The starting design was a 76-residue minibinder whose two helices, joined by an acidic loop, lay against a largely hydrophobic surface of an SRPBCC family protein from Flavobacteriales. Every structure and outcome described here was computed, and none was measured.

Target sequence: MQYSYQLKDIFECSRERAFKAPILGDATRFMKGYLFQPPVTGFEEDETWGKINGIRYPMNNGNLLVKKGRMFKDVILERVENKYWRWTLYDFEFNSLFFIKKAIGEWSVEELENRKIKVTYTYTYYSKNKLFNPLTWLLVNTQIKGIMIRALAGIKEQAQSDEDFFYNLN

Starting design: QRLSRSEVIRELRPQLPLAALLLDALLRTLKRFDDDDDDEDEEDREEDIKDMLEFMKEMLSFMEEAARRLIKEEKK

In silico complex, binder last:
């Protein structure tokens, strides 16, 4: 069984910036973690990131509770220019997600009017077996919700700024 | 970490009750694994139990550290 959490917001920026920010922006500025999931501090990646089937590995610097290193594998599944992204997370390296098979992230944008872009941000988490379903529901509605709220705020700030995106030159 | 006093309280205070809820849910899940009589994947079950116990230890360590930081901030 899967559980989802979804956020919606209105960005005051171009459709292109609202579309690019979550994937091509600097995720170390918005992937701040929450509860047992640490902030992202870097990436292992190659030139494929941004393209369908592009891969990267978010990294953390460790702390008293979490080992430094890779957090999970991140793969782009779908890119519809200025409309929609879909990606998957799997091979989780930290214990708060030990019971999760995979997650699917989605980002869609819709232009309401000039410089008012409706953004829909969704994560769906899949438990590795049904005995974990209640725990997965709770994780999504607590830890993942908190991560997503923090991430959306940081993505919005980055999208609404004039700064070049981290991957803008590629 | 160089957080201001208000940032520490705003960051940690709401997380502590949520960590407690997750711990309770994890204990209930552990009991359901103990009651399950499926022999097919006993090695996988043992690994899952081990992972649950390790996560519980991490949750308790987090809660202790969070509580210590909140108590320290209230002294000032």
């Amino acid at each position: 069984m899967q559980y989802s959490y979804q956020l919606k917001d209105i960005f005051e920026c171009s459709r292109e910036r609202a579309f690019k920010a979550p994937i091509l922006g600097d995720a170390t500025r918005f992937m701040k973690g929450y509860l047992f999931q640490p902030p992202v501090t870097g990436f292992e990646e190659d030139e494929t990131w941004g393209k369908i089937n592009g891969i990267r590995y978010p990294m953390n610097n460790g702390n008293l509770l979490v080992k430094k290193g890779r957090m999970f594998k991140d793969v782009i599944l779908e890119r519809v220019e200025n409309k929609y992204w879909r990606w998957t997370l799997y091979d989780f390296e930290f214990n708060s997600l030990f019971f999760i098979k995979k997650a699917i992230g989605e980002w869609s944008v819709e232009e309401l009017e000039n410089r008012k872009i409706k953004v829909t941000y969704t994560y769906t988490y899949y438990s590795k077996n049904k005995l974990f379903n209640p725990l997965t529901w709770l994780l999504v509605n607590t830890q993942i919700k908190g991560i997503m709220i923090r991430a959306l705020a940081g993505i919005k700030e980055q999208a609404q700024s004039d700064e070049d995106f981290f991957y803008n030159l590629n | 970490q160089r957080l201001s006093r208000s940032e520490v309280i705003r960051e940690l205070r709401p997380q502590l009750p949520l960590a407690a809820l997750l711990l309770d849910a994890l204990l209930r899940t552990l009991k359901r694994f103990d009651d399950d009589d499926d022999d097919e994947d006993e090695e996988d079950r043992e690994e899952d139990i081990k992972d649950m116990l390790e996560f519980m230890k991490e949750m308790l360590s987090f809660m202790e550290e969070a509580a210590r930081r909140l108590i320290k901030e209230e002294k000032k």

On the binder's first helix, Glu11 formed a salt bridge with the target's Arg150, and Gln15 and Leu18 met the target's loop at Tyr34 and Leu35. The binder's Leu22, Leu26, Thr29, Arg32 and Phe33 followed a helical stretch of the target from Leu138 back to Leu131. On the second helix, Asp48, Asp51, Met52, Phe55, Glu58, Met59 and Phe62 faced target residues that included Phe132, Phe98, Asn95, Phe36 and Leu65. Each mutant was compared with its parent, the best design up to that point.

The R32F/D48L/F55N mutant was predicted to bind far more weakly, and the starting design remained the parent. No reliable bound arrangement emerged. In the parent, Arg32 had touched the target's Pro134, Asp48 had paired with its Lys128, and Phe55 had rested against its Phe36, Asn95, Ser96 and Phe98. A small amide seems a poor substitute for a ring among aromatic neighbors, although the three changes could not be judged separately.

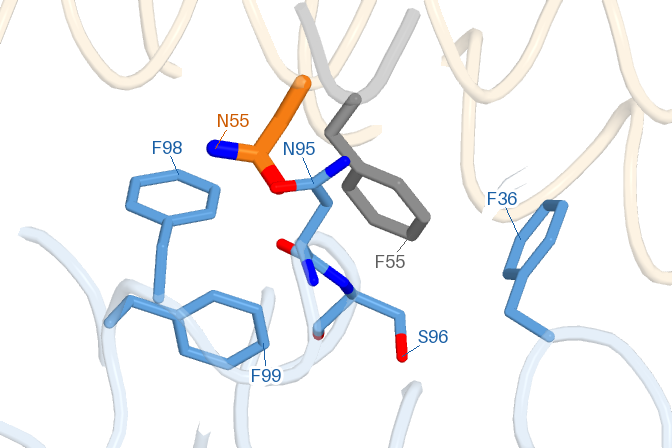
The binder's F55N change beside target Phe36, Asn95, Ser96, Phe98 and Phe99, with the old side chain gray, the new one orange and target residues blue, as in all close-ups. In every panel, a dashed line is a polar contact in that particular model; only those that persist from model to model count as bonds in the text.

With E58D, the modelled interaction got stronger, and this mutant became the parent. Glu58, on the second helix, had hydrogen-bonded to the target's Asn95. Aspartate, shorter by a methylene, kept that bond and also touched the target's Leu65. The binder's Phe55 gained target Phe99 and its Ala19 gained target Phe36, while its Leu18 left target Thr142. The shorter link may have let the helices settle more closely against the aromatic loops.

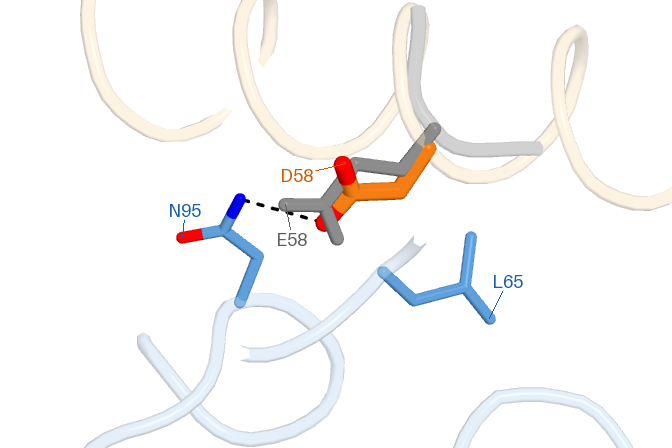
E58D with the target's Leu65 and Asn95.

L22V was predicted to weaken binding and was dropped. From the first helix, Leu22 had reached the target's Phe36, Leu138 and Leu139, but valine missed Leu139. The binder's Phe55 also lost target Phe99. Valine is shorter and less comfortable in a helix, so it probably filled this hydrophobic space less well.

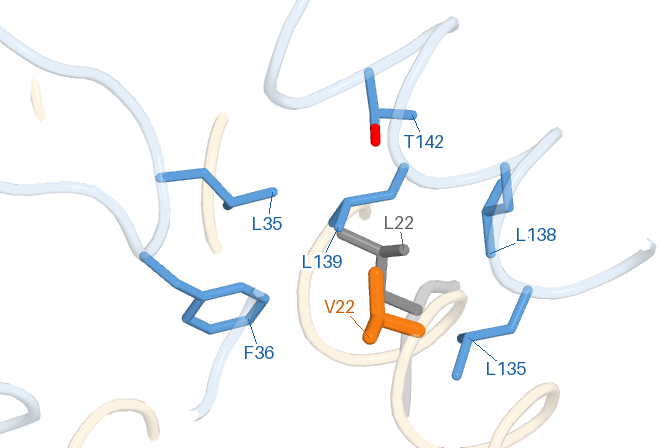
L22V among the target's Leu35, Phe36, Leu135, Leu138, Leu139 and Thr142.

E11S/L26F/E65S was predicted to be very harmful and was not kept. The serines gave up both Glu11's salt bridge to target Arg150 and Glu65's contact with target Leu64. Phe26 retained leucine's partner, target Leu135, and extended to the target's Phe98 and Phe99, but the binder's Phe55 lost its own contact with Phe99. The new ring may have competed for space, or the losses at the edge may have outweighed its gains.

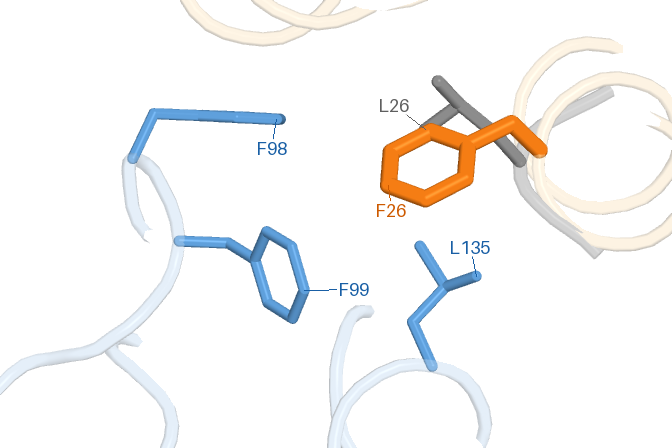
L26F beside the target's Phe98, Phe99 and Leu135.

The P14Q/D48N/D51N mutant was predicted to bind more tightly and became the parent, carrying E58D with it. Pro14 had made no lasting contact, whereas Gln14 hydrogen-bonded to the target's Tyr34. Asn48 and Asn51 lay against target Phe132 and Phe98, as the aspartates had; Asp48's salt bridge was already absent in the parent. Removing proline may have steadied the first helix, and neutral amides should be cheaper than carboxylates to shield from water beside aromatic rings. No single change could be credited.

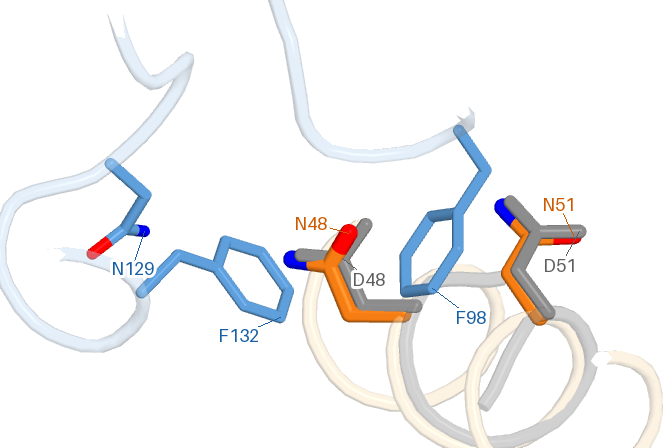
D48N and D51N near the target's Phe98, Asn129 and Phe132.

M52L made the modelled interaction much weaker and was discarded. Both side chains touched the target's Phe98 and Phe132 from the second helix, and the binder's Arg32 even gained target Pro134, so the contacts did not explain the result. Flexible, unbranched methionine may simply have fitted between the rings better than leucine.

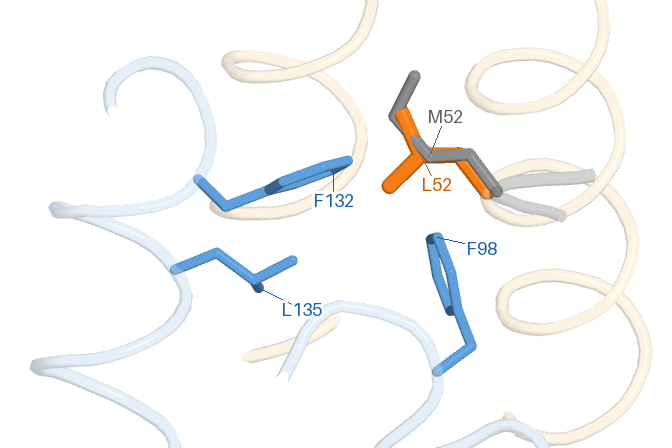
M52L with the target's Phe98, Phe132 and Leu135.

Q15E/F55W/D58Y was predicted to weaken binding, leaving the parent in place. Trp55 kept all of phenylalanine's partners and added the target's Leu135 and Leu139. Tyr58 reached target Phe36 but lacked aspartate's hydrogen bond to target Asn95. Glu15 still touched target Leu35, without glutamine's bond to its backbone or contact with target Tyr34. The binder's Gln14 also lost Tyr34, and its Leu26 lost Leu135. The added bulk apparently did not repay these losses.

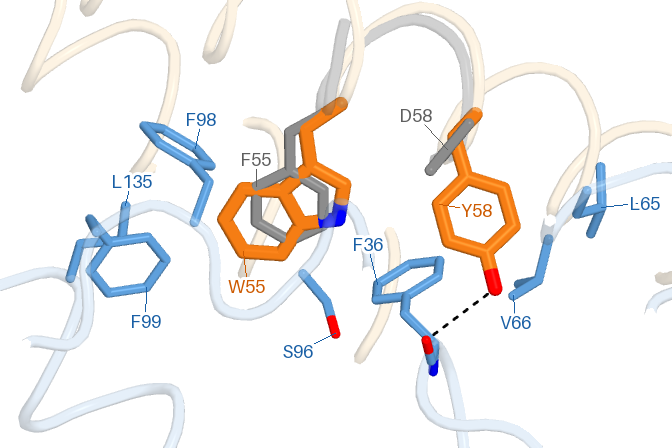
F55W and D58Y among the target's Phe36, Leu65, Val66, Ser96, Phe98, Phe99 and Leu135.

The L22Y mutant was predicted to bind more weakly and was set aside. Tyrosine kept the target's Phe36 and Leu138 but traded its Leu139 for a hydrogen bond to its Thr142. Meanwhile the binder's Gln15 and Leu18 lost target Tyr34, and Gln15 lost its backbone bond to target Leu35. Accommodating the ring probably shifted the first helix away from that loop.

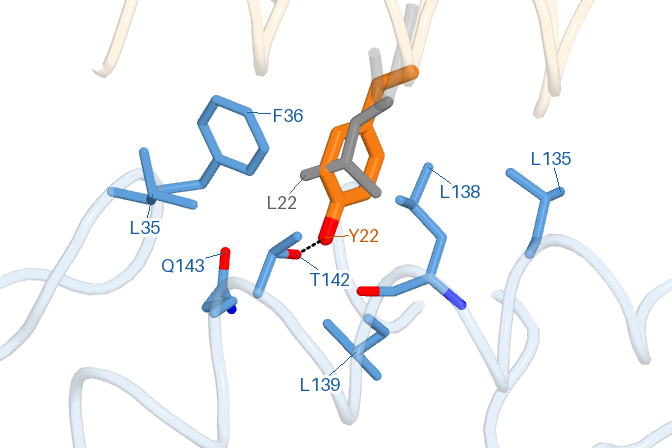
L22Y among the target's Leu35, Phe36, Leu135, Leu138, Leu139, Thr142 and Gln143.

For E11A/L22Y/D44L, the modelled interaction got much weaker, and the parent stood. Ala11 could not pair with the target's Arg150, and position 44 had no lasting target contact as either aspartate or leucine. Tyr22 again missed target Leu139, this time bonding to target Gln143, while the binder's Gln14, Gln15 and Leu18 all lost target Tyr34. The penalty exceeded that of L22Y alone, suggesting a further cost from one or both accompanying changes.

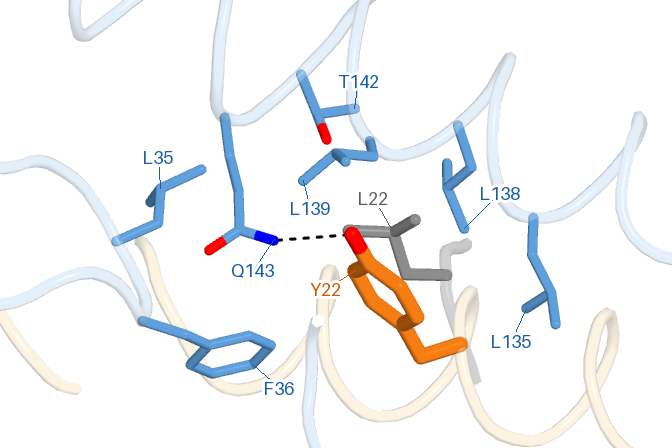
L22Y in the triple mutant, with the target's Leu35, Phe36, Leu135, Leu138, Leu139, Thr142 and Gln143.

E11H/E54K/F55Q was predicted to weaken binding severely and was not adopted. Its placement on the target was too uncertain to assign contacts. The changes removed the carboxylate that had paired with target Arg150, reversed a charge that had only grazed target Asn95, and made position 55 polar. As with asparagine there, loss of the ring was a plausible but unisolated cause.

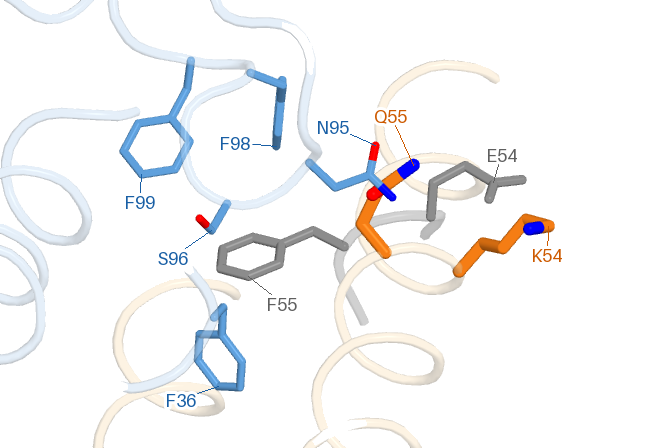
F55Q and E54K, laid onto the parent's pose, near the target's Phe36, Asn95, Ser96, Phe98 and Phe99.

L22Y/M52L/F55Y was predicted to be harmful and was dropped. Tyr22 hydrogen-bonded to the target's Thr142 and Gln143 and to the backbone of its Leu138 and Leu139, yet the binder's Gln15 and Leu18 again left target Tyr34. Leu52 kept methionine's partners. Tyr55 held only target Ser96 and Phe98, giving up Phe36, Asn95 and Phe99. The predicted loss was smaller than for M52L alone, so the changes did not simply add up.

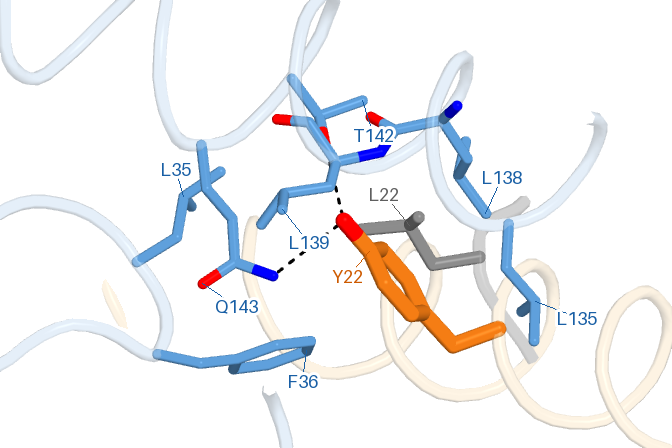
L22Y in this combination, beside the target's Leu35, Phe36, Leu135, Leu138, Leu139, Thr142 and Gln143.

The L22K/E54Y/F55L mutant was predicted to bind far more weakly and was discarded. It yielded no dependable model of the complex. Lysine brought a charge to a position that had faced the target's Phe36, Leu138 and Leu139, leucine replaced the broad ring at 55, and tyrosine replaced the marginal Glu54. Either of the first two changes could have disrupted the hydrophobic center.

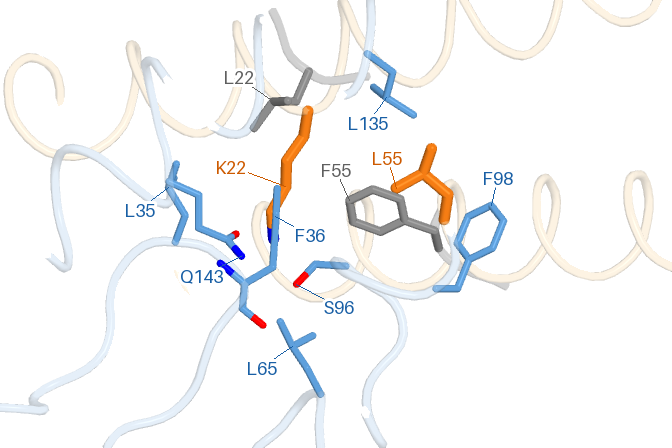
F55L and L22K, laid onto the parent's pose, with the target's Leu35, Phe36, Leu65, Ser96, Phe98, Leu135 and Gln143.

With V8K/E11A/L22Y, the modelled interaction got weaker, and the parent was retained. Position 8 made no lasting target contact before or after, and Ala11 forfeited the salt bridge. Tyr22 touched target Leu35 and bonded to target Thr142 but lost Leu139, while the binder's Gln14 and Gln15 lost target Tyr34. The outcome resembled that of L22Y alone, which cautioned against treating the salt bridge as indispensable.

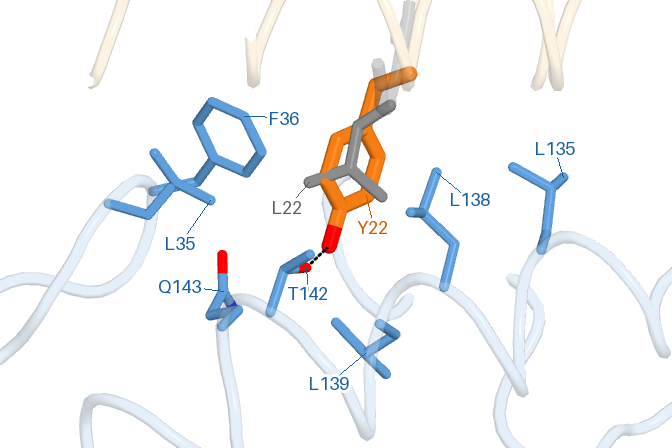
L22Y from this mutant, amid the target's Leu35, Phe36, Leu135, Leu138, Leu139, Thr142 and Gln143.

E11A/R32A/M52L was predicted to be very harmful and was not carried forward. The salt bridge disappeared, and Ala32 rested on target Leu131, which arginine had only brushed. Leu52 lost target Phe132 and scarcely reached Phe98. The binder's Leu21 and Ala25 met target Leu138 as its Gln15 left target Tyr34 and Leu35, suggesting that the first helix had shifted. M52L alone had carried a similarly large predicted penalty.

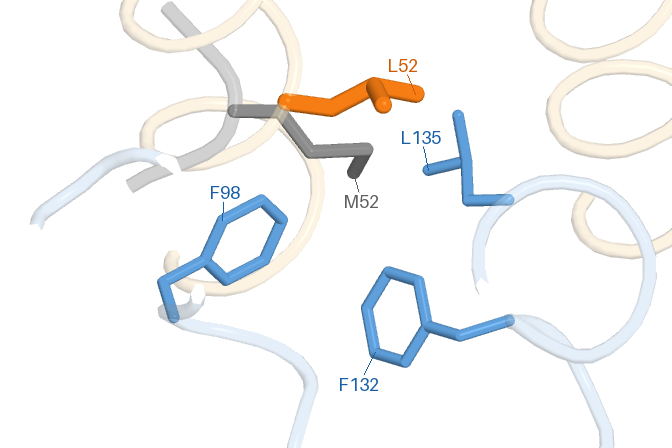
M52L in the triple mutant, beside the target's Phe98, Phe132 and Leu135.

A19D/R32K/E65N was predicted to weaken binding greatly, and the parent stayed. No credible bound position was found. Ala19 had sat against the target's Phe36, Arg32 at the fringe of the interface, and Glu65 against target Leu64. Forcing a carboxylate against the ring seemed the likeliest difficulty, though that change was not tested alone.

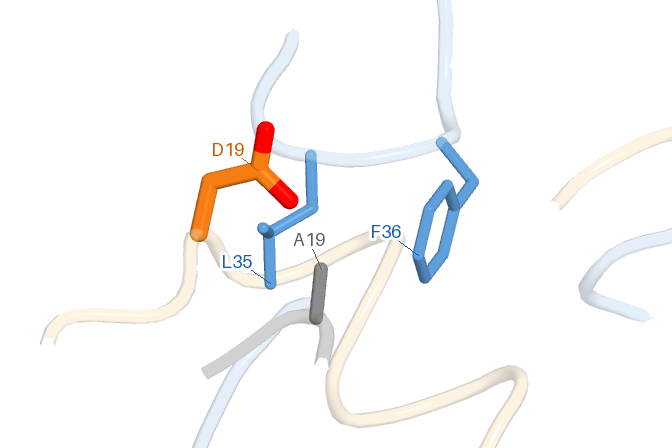
A19D, laid onto the parent's pose, beside the target's Leu35 and Phe36.

F33Q made the modelled interaction far weaker and was rejected. Phe33, late in the first helix, had covered the target's Leu131 and Phe132; with glutamine, the binder could not be placed with any assurance. This single change implied that the ring was an important hydrophobic anchor despite its position at one end of the interface.

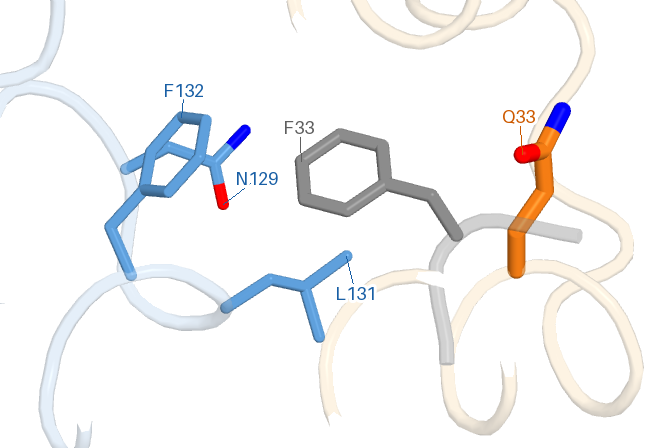
F33Q, laid onto the parent's pose, near the target's Asn129, Leu131 and Phe132.

D41S was predicted to be harmless but brought no clear gain, so the parent was kept. Neither aspartate nor serine made a lasting target contact from the binder's connecting loop, consistent with a position left in solvent.

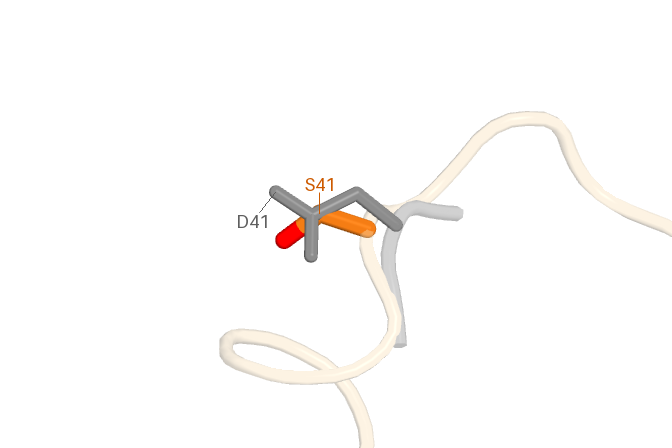
D41S in the binder, with no target residue close enough to be drawn.

The M59L mutant was predicted to bind much more weakly and was not kept. Met59 had reached from the second helix to the target's Phe36, whereas leucine lost that contact and only grazed target Leu65. The binder's Gln15 and Leu18 also lost target Tyr34, and its Leu22 lost target Leu139. Methionine's reach probably helped seat both helices around Phe36.

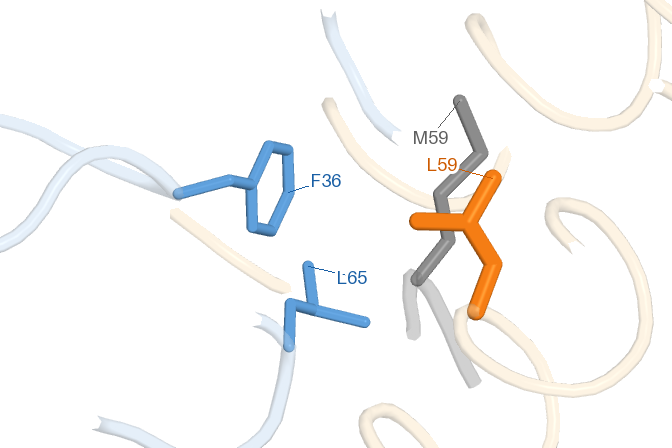
M59L with the target's Phe36 and Leu65.

The best design overall was therefore P14Q/D48N/D51N/E58D. Its interface was modelled with confidence, and it was predicted to bind far more tightly than the starting design.

Final design: QRLSRSEVIRELRQQLPLAALLLDALLRTLKRFDDDDDDEDEEDREENIKNMLEFMKDMLSFMEEAARRLIKEEKK

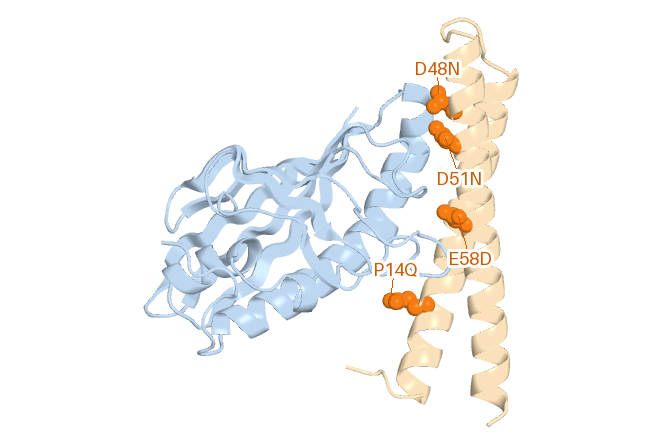
The final complex, with the target pale blue, the binder pale orange and the side chains that differ from the start shown as orange spheres.

The predictions favored a binder that covered the target's Phe36, Phe98, Phe132 and neighboring leucines with closely fitted hydrophobic side chains. Single changes supported leucine at binder position 22, phenylalanine at 33, and methionine over leucine at 52 and 59. Combined changes suggested, less directly, keeping phenylalanine at 55, leucine at 26 and alanine at 19.

Around this center, the predictions favored a short aspartate at 58 bonding to target Asn95 and, as a group, glutamine at 14 with neutral asparagines at 48 and 51. Contacts from the binder's Gln15 and Leu18 to target Tyr34 were repeatedly lost in poorer mutants, while the value of Glu11's salt bridge remained uncertain. The changes to avoid were polar or charged replacements at the hydrophobic anchors, shorter or branched side chains where reach mattered, and larger rings that gained local contacts while displacing others.